# Minibinder variants against an alphaproteobacterial DUF1330 protein

The target was a DUF1330 domain-containing protein from Alphaproteobacteria.

Target sequence: MAKGYIVGLITITDPEAYKPYMVQTSEIINSYGGRYLIRGGDKTVAEGEVSFDRVVVIEFDSIEKARAFYDDANYAETRKIRQNNSVGAILQVVGFDPT

Starting minibinder: SEAALLAAPDEDLSPEQRRRKAVLRVKLMVPRIKDFQKRANEAELRQTVRILKNKVEENASNPEATAILREKIADLQADIERMSQ

Folding the sequences together gives this model.
Amino acid sequence: MAKGYIVGLITITDPEAYKPYMVQTSEIINSYGGRYLIRGGDKTVAEGEVSFDRVVVIEFDSIEKARAFYDDANYAETRKIRQNNSVGAILQVVGFDPT
Amino acid sequence: SEAALLAAPDEDLSPEQRRRKAVLRVKLMVPRIKDFQKRANEAELRQTVRILKNKVEENASNPEATAILREKIADLQADIERMSQ
Repeated sequence: MAKGYIVGLITITDPEAYKPYMVQTSEIINSYGGRYLIRGGDKTVAEGEVSFDRVVVIEFDSIEKARAFYDDANYAETRKIRQNNSVGAILQVVGFDPT
Repeated sequence: SEAALLAAPDEDLSPEQRRRKAVLRVKLMVPRIKDFQKRANEAELRQTVRILKNKVEENASNPEATAILREKIADLQADIERMSQ
């Protein structure tokens, strides 16, 4: 079965106001069996030009799980913190299934 | 100091100190947005304007903070205008 991913490509505009989002969101992600693969790690732009400065990658057992996380009622409230304190995109991506 | 004020919890601050803290936080946002603005597309600039308008509402009782925010909003809107023509 292909995994499902949430990919965040963002710039944090107000780091202090953003902090509660990181804590609250990780709790919800864990309840859907998600795990962070990338959480704002240092990056180097090897080619091209991008606007965002933070990459987040979260893996779930399926795309349905990733979407269920995003549609969660508690996350719907919690993501307002991100939306008010960062700019960018959140992607829901089907993983490559090599089998 | 400014660093001490930014670090202090709001409940430890007087109303005047809270207003100053809010101004300092808004001032810290401006250079971050200016750097991002150099590489942002129109959709990202519009998203930034929405965020700053929300910050204006949150700071409605703080004229110094809202003045800084409104100036940056106008600057972003000028860029959006140029991109859309």

All structures and binding effects described here were predicted by computation, and none was measured in an experiment.

## 1. R25Y

Swapping the binder's Arg25 for tyrosine was predicted to diminish binding sharply relative to the starting design, which remained the incumbent. Arg25, in the binder's second helix, had formed a salt bridge with Asp14 in a target loop. The variant could not be placed reliably on the target, so no new contacts could be assigned. Tyrosine has neither the charge nor the flexible reach of arginine, and losing the ion pair while adding a rigid ring may have been doubly costly.

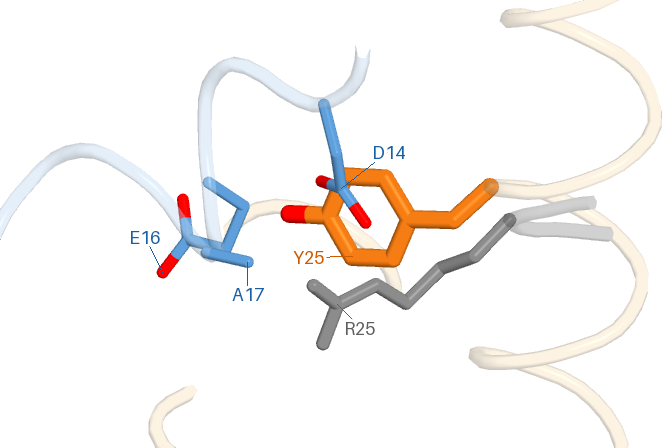
R25Y near target Asp14, Glu16 and Ala17, with the old side chain in gray, the new one in orange and target residues in blue. In every panel, a dashed line is a polar contact in that particular model; the text goes by what most predictions agree on, which may be fewer bonds.

## 2. E42K

With E42K, computed binding went up, and the variant became the incumbent. Position 42 lay in the binder's third helix, and neither glutamate nor lysine made lasting contact with the target, so the contacts did not explain the gain. One possibility was that a more positive binder suited a target surface bearing acidic residues such as Asp14 and Glu49.

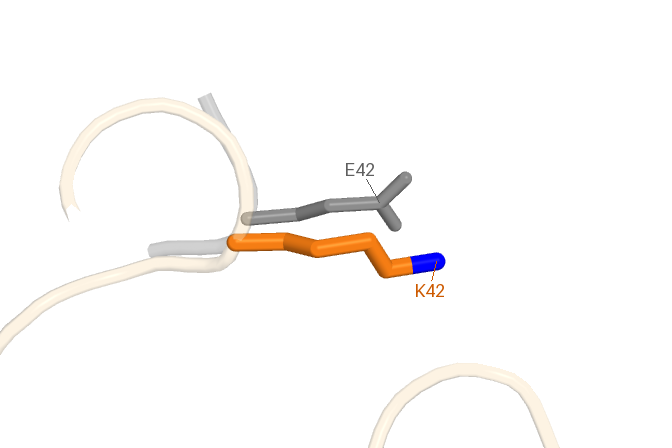
E42K, with no target residue close enough to be drawn.

## 3. Q47P

Predicted binding was much weaker with Q47P, and the swap was dropped. Gln47, in the binder's third helix, had packed against Val87 and hydrogen-bonded to the backbone of Gly88, both in a target strand. Proline lost the hydrogen bond and only grazed Val87. The binder's Glu44 also came away from target Val87, and its Ile51 from target Ser86. Proline lacks the backbone NH that a helix relies on, so a local distortion could have spread the damage to the turns on either side.

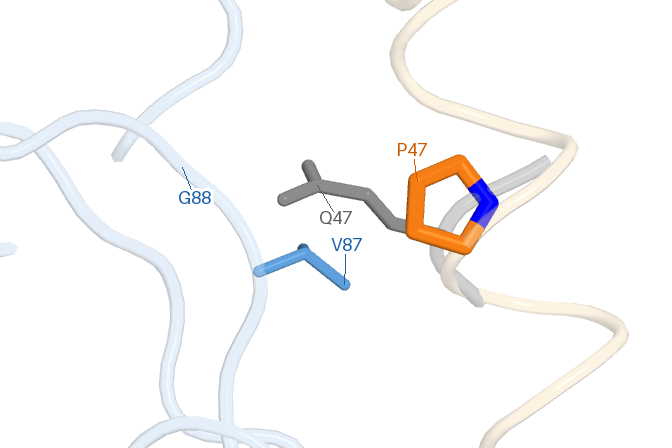
Q47P beside target Val87 and Gly88.

## 4. N54L

The N54L variant scored about level with the incumbent and was not adopted. In the binder's third helix, Asn54 had hydrogen-bonded to target Asn84, whereas leucine simply rested against that residue. Elsewhere, the binder's Arg32 picked up a salt bridge to target Asp53. The hydrogen bond therefore looked replaceable, although the new packing or the distant ion pair might have offset its loss.

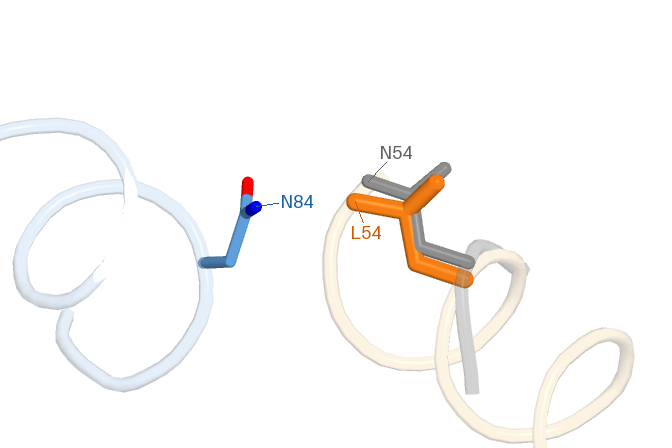
N54L next to target Asn84.

## 5. R25D

R25D scored below the incumbent and was set aside. The salt bridge from binder Arg25 to target Asp14 disappeared, and the short aspartate made only a glancing contact with target Glu16. An acid beside these acidic residues would be expected to meet repulsion. Even so, the predicted penalty was smaller than with tyrosine, which suggested that size or shape mattered here as well as charge.

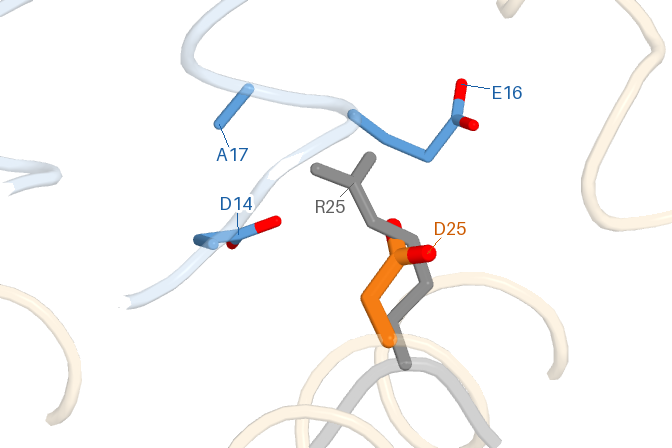
R25D near target Asp14, Glu16 and Ala17.

## 6. M29V

M29V was predicted to boost binding, and it joined E42K in the incumbent. Met29, one turn along the binder's second helix from Arg25, had lain against target Thr13 and Asp14. Valine kept only the contact with Asp14. Since the smaller residue did better while touching less, fit appeared to count for more than coverage. A compact side chain may have let the helix settle more comfortably against this target loop.

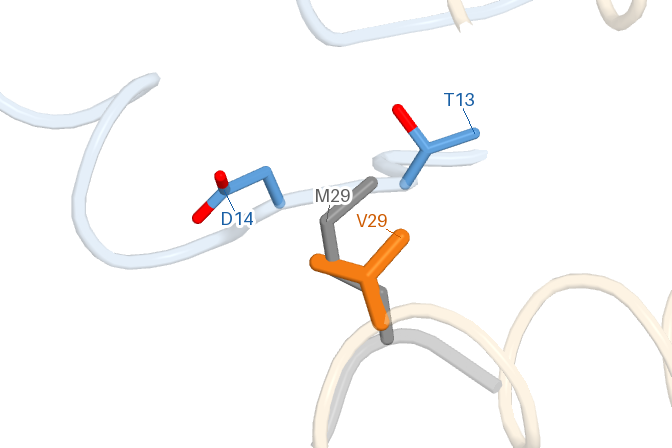
M29V beside target Thr13 and Asp14.

## 7. R25F and N54T

When R25F and N54T were made together, computed binding went down steeply, and neither was kept. In the incumbent, binder Arg25 had paired with target Asp14 and leaned on Glu16, while binder Asn54 had hydrogen-bonded to target Asn84. No dependable binding arrangement emerged for the variant. R25F was the likelier cause, given the earlier results with tyrosine at 25 and leucine at 54. Neither swap was tested alone, however, and threonine, which is poorly suited to helices, might have contributed.

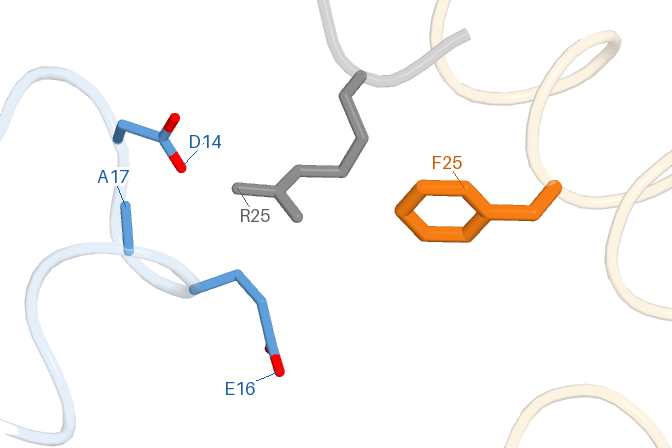
R25F near target Asp14, Glu16 and Ala17, with the variant laid onto the earlier design's pose.

## 8. P31G and K72M

Predicted binding was stronger for the variant carrying P31G and K72M, and both swaps passed into the incumbent. Position 31 sat in the binder's second helix and position 72 in its fourth. Neither engaged the target consistently before or after, leaving the gain unexplained by contacts. Removing a proline might have relaxed a helix that carried much of the interface, or methionine might have improved packing within the binder. The credit could not be divided between them.

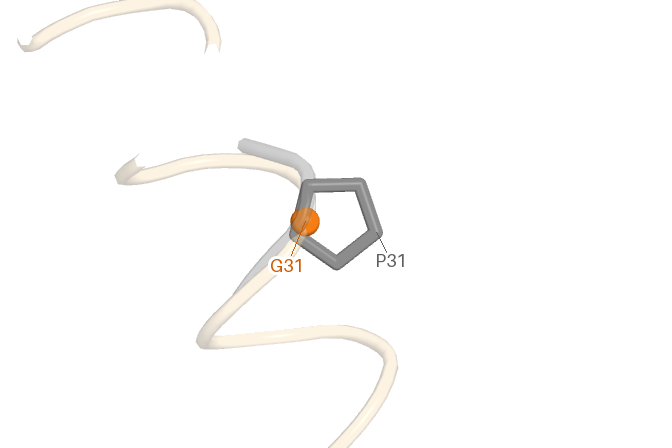
P31G, with no target residue near enough to appear.

## 9. R32F and R39F

The pairing of R32F and R39F scored far below the incumbent and was discarded. Both arginines belonged to the binder's second helix. Arg32 had hydrogen-bonded to the backbone of target Ile12 and packed against Pro15, while Arg39 had lain against target Ser51. The model gave no trustworthy placement for the variant. Phenylalanine could not supply that side-chain hydrogen bond, and the pair of swaps traded flexible, positive side chains for rigid rings. Lost charge, poor fit or both could have been responsible, at either position.

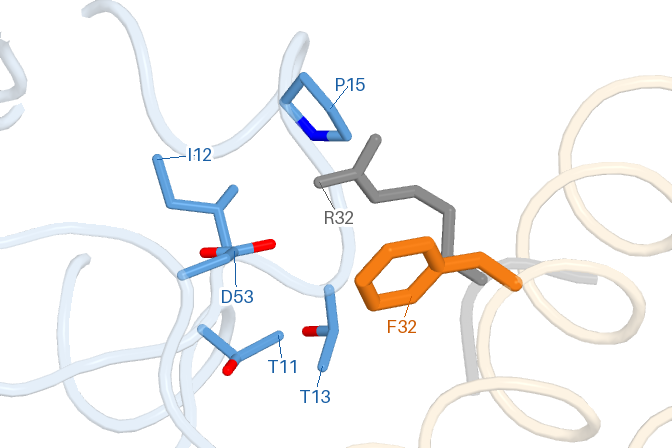
R32F near target Thr11, Ile12, Thr13, Pro15 and Asp53, with the variant superimposed on the earlier design's pose.

## 10. I51M

I51M was predicted to diminish binding, so isoleucine stayed. From the binder's third helix, Ile51 had packed against target Asn84 and Ser86. Methionine retained these contacts and also reached Thr13 and Asn85. Other binder residues added packing too: Arg32 with target Thr13, Gln47 with Gly88 and Thr48 with Val87. Meanwhile, binder Glu44 stopped packing against target Val87, as did binder Lys55 against target Asp14. The longer side chain seemed to have shifted the interface into a broader but less favorable fit.

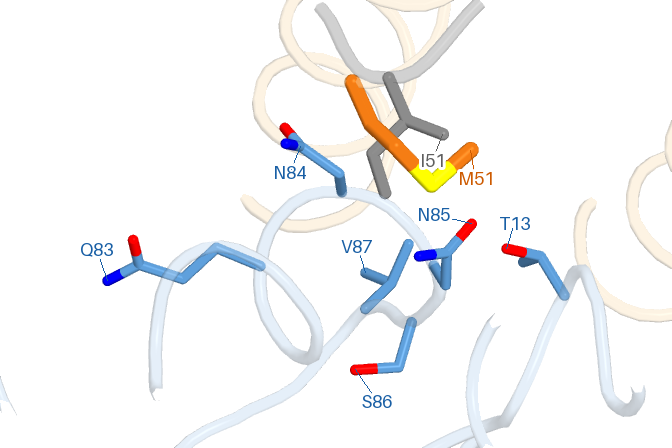
I51M among target Thr13, Gln83, Asn84, Asn85, Ser86 and Val87.

## 11. R25E and Q47R

Combining R25E with Q47R made predicted binding much weaker, and the incumbent stood. Binder Arg25 had engaged target Asp14 and Glu16, while binder Gln47 had engaged target Val87 and the Gly88 backbone. The variant's position on the target was too uncertain to yield contacts. Glutamate at 25 presumably faced the same repulsion as aspartate, and arginine at 47 may have been too long for the site glutamine had occupied. Their separate effects remained unknown.

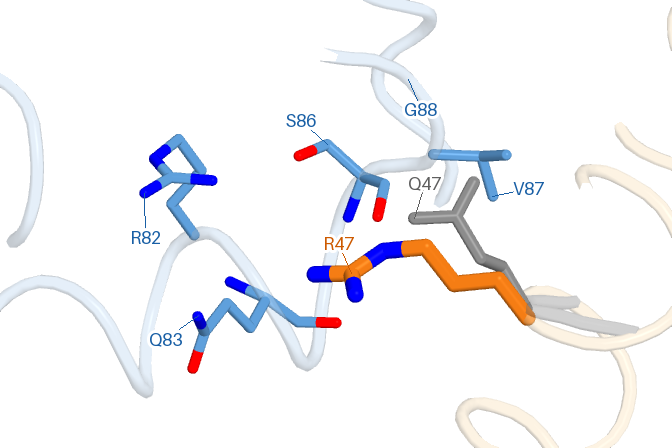
Q47R near target Arg82, Gln83, Ser86, Val87 and Gly88, with the variant overlaid on the earlier design's pose.

## 12. R39L

Computed binding went down with R39L, which was not carried forward. In the incumbent, the binder's Arg39 had packed against Ser51 in a target loop. Leucine touched Glu49 and Val50 as well, so the amount of contact did not account for the decline. Arginine's positive charge may have been useful near target Glu49 even without a salt bridge, or this fairly polar patch may have offered leucine little reward.

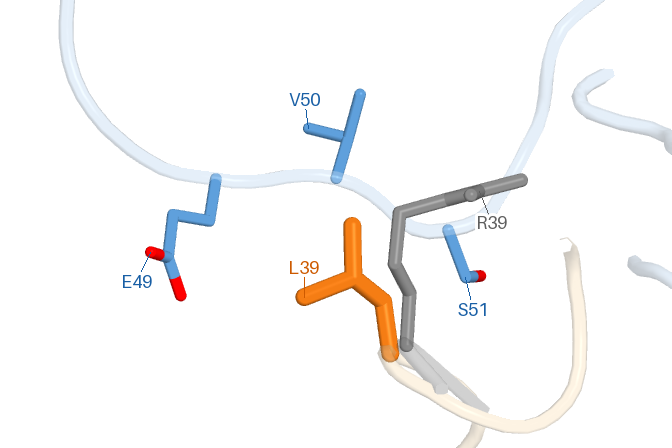
R39L beside target Glu49, Val50 and Ser51.

## 13. V29M and K42P

A variant with V29M and K42P scored below the incumbent, and both swaps were left behind. Binder Val29 had packed against target Asp14, whereas the restored methionine lay against Thr13. Binder position 42 remained without a persistent target contact. The result agreed with the earlier advantage of valine over methionine. However, K42P also removed a lysine that had been predicted to help and put proline in the third helix, so either swap could have caused the drop.

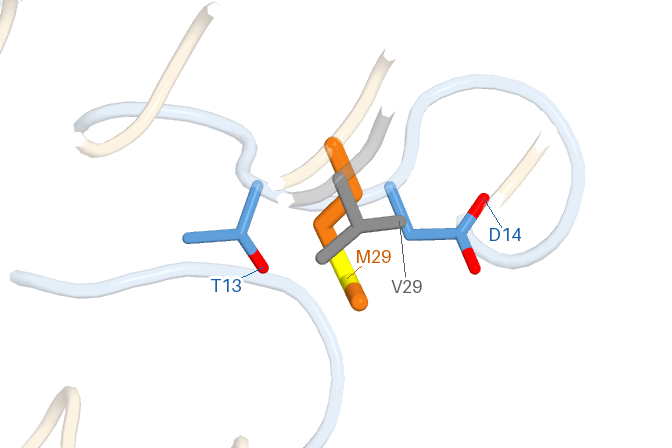
V29M next to target Thr13 and Asp14.

## 14. F36Y

F36Y left predicted binding essentially unchanged, and the incumbent kept its phenylalanine. Phe36 projected from the binder's second helix onto target Thr11, Ser51 and Val87, residues far apart in sequence but brought together by the fold. Tyrosine packed against the same set. The shared aromatic ring appeared to do the work, with the added hydroxyl accommodated but bringing no evident benefit.

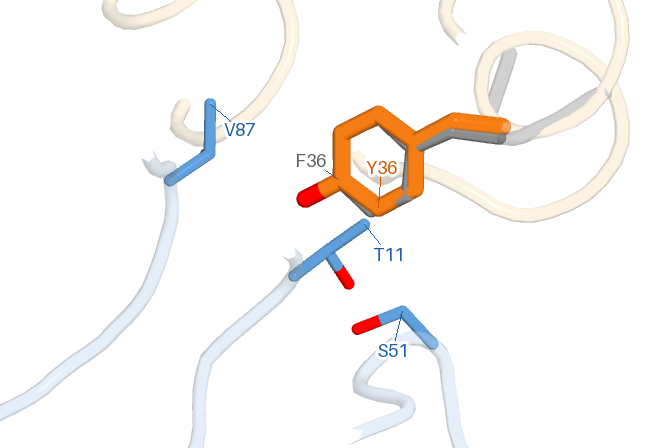
F36Y against target Thr11, Ser51 and Val87.

## 15. V29F

With V29F, computed binding went down a long way, and valine was retained. The binder's Phe29 packed against target Thr13 in place of Asp14, and its neighbors lost their hold. Binder Arg25 gave up both its salt bridge to target Asp14 and its packing with Glu16, while binder Arg32 lost its hydrogen bond to the target's Ile12 backbone. The ring probably acted as a wedge between helix and loop. Together with the methionine results, this pointed to limited room at position 29.

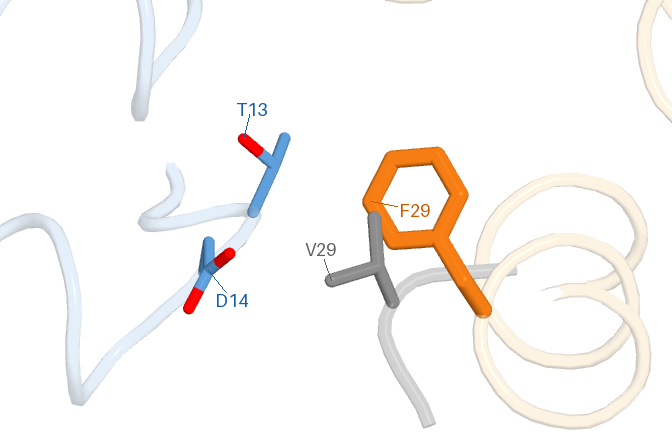
V29F beside target Thr13 and Asp14.

## 16. A40K and R50A

A40K together with R50A was predicted to diminish binding greatly, and the pair was rejected. Ala40, in the loop between the binder's second and third helices, had only brushed target Ser51. Lysine packed against target Thr11 and Ser51 and hydrogen-bonded to Thr11 and the Ser51 backbone. Binder Phe36 and Arg39 both lost contact with target Ser51, and binder Ile33 left target Thr13, which Phe36 now touched.

Lysine may thus have gained its hydrogen bonds by displacing established packing. Position 50, in the binder's third helix, had no regular target contact as arginine or alanine, but an effect through its charge or the binder's structure could not be excluded.

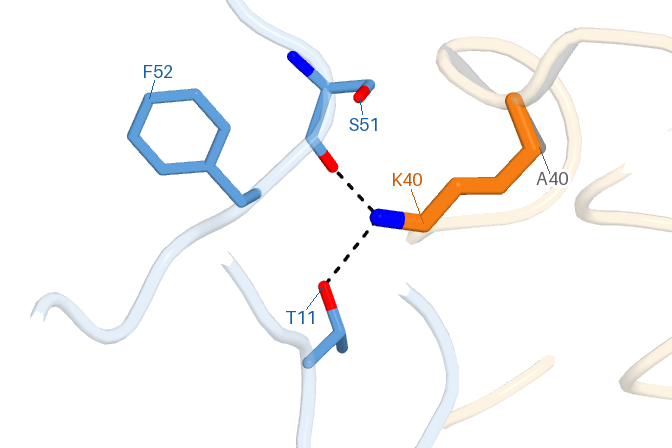
A40K near target Thr11, Ser51 and Phe52.

## 17. V29S and R32L

Predicted binding held roughly steady with V29S and R32L, so the incumbent was unchanged. At binder position 29, valine's packing against target Asp14 gave way to a hydrogen bond from serine to the Thr13 backbone. At binder position 32, leucine kept the contact with target Pro15 but lost arginine's hydrogen bond to the Ile12 backbone. One backbone hydrogen bond may have compensated for the other, though neither swap was examined alone. Arg32 was evidently replaceable in this setting, and serine fitted the inferred preference for a small residue at 29.

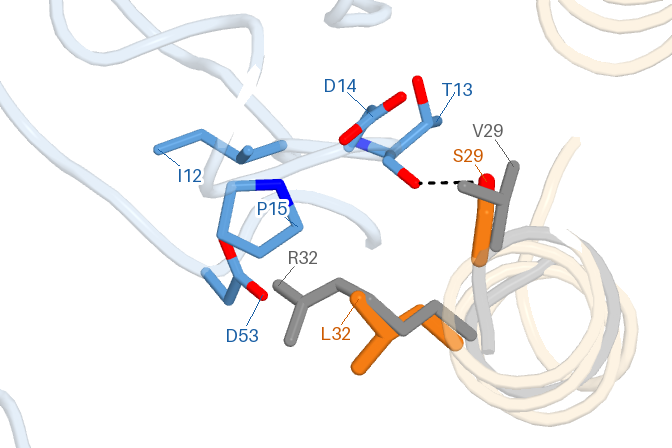
R32L and V29S near target Ile12, Thr13, Asp14, Pro15 and Asp53.

## The best design and what the target favored

The best design came from variant 8 and carried M29V, P31G, E42K and K72M. Its predicted binding was far stronger than that of the starting design, and its interface was modelled with confidence. Of these swaps, only M29V lay in steady contact with the target.

Final minibinder: SEAALLAAPDEDLSPEQRRRKAVLRVKLVVGRIKDFQKRANKAELRQTVRILKNKVEENASNPEATAILREMIADLQADIERMSQ

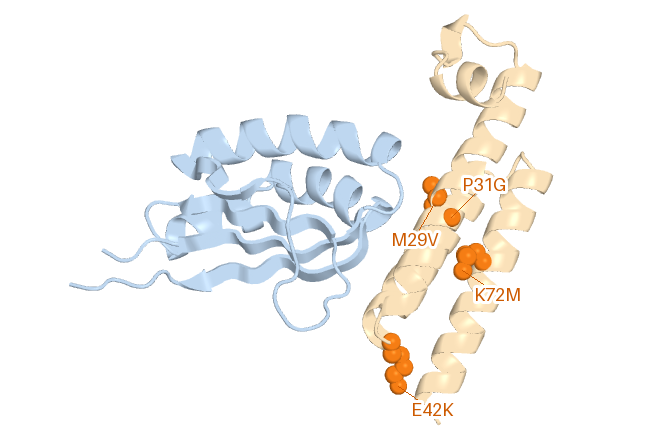
The whole final complex, with the target in pale blue, the binder in pale orange and side chains that differ from the start as orange spheres.

Along the binder's second helix, the predictions favored a long, positive side chain at 25, where arginine paired with target Asp14. Every variant with an aromatic or acidic residue there fared worse. Position 29 favored a small residue against the target's Thr13–Asp14 loop, with valine preferred to methionine or phenylalanine. Arg32 held the target's Ile12 backbone and Pro15, although leucine was tolerated alongside Ser29. Position 36 accepted either phenylalanine or tyrosine over target Thr11, Ser51 and Val87, and arginine did better than leucine at 39.

On the binder's third helix, the predictions supported keeping Gln47 against target Val87 and the Gly88 backbone, and compact Ile51 against target Asn84 and Ser86. Position 54 accepted asparagine or leucine, and lysine was preferred to glutamate at 42, outside the contact surface. The remaining binder contacts were never varied, so their requirements stayed untested: Ile33 with target Thr13, Glu44 with target Ser51 and Val87, and Lys55 with target Asp14 and Asn85.

Overall, the predictions favored positive charge near the target's acidic residues and side chains sized to preserve their neighbors' contacts. They argued against losing Arg25, adding bulk at 29 or placing proline at 47, and, less conclusively, against a long residue at 40. Extra contacts were a poor guide, since several swaps touched more of the target while predicted binding fell.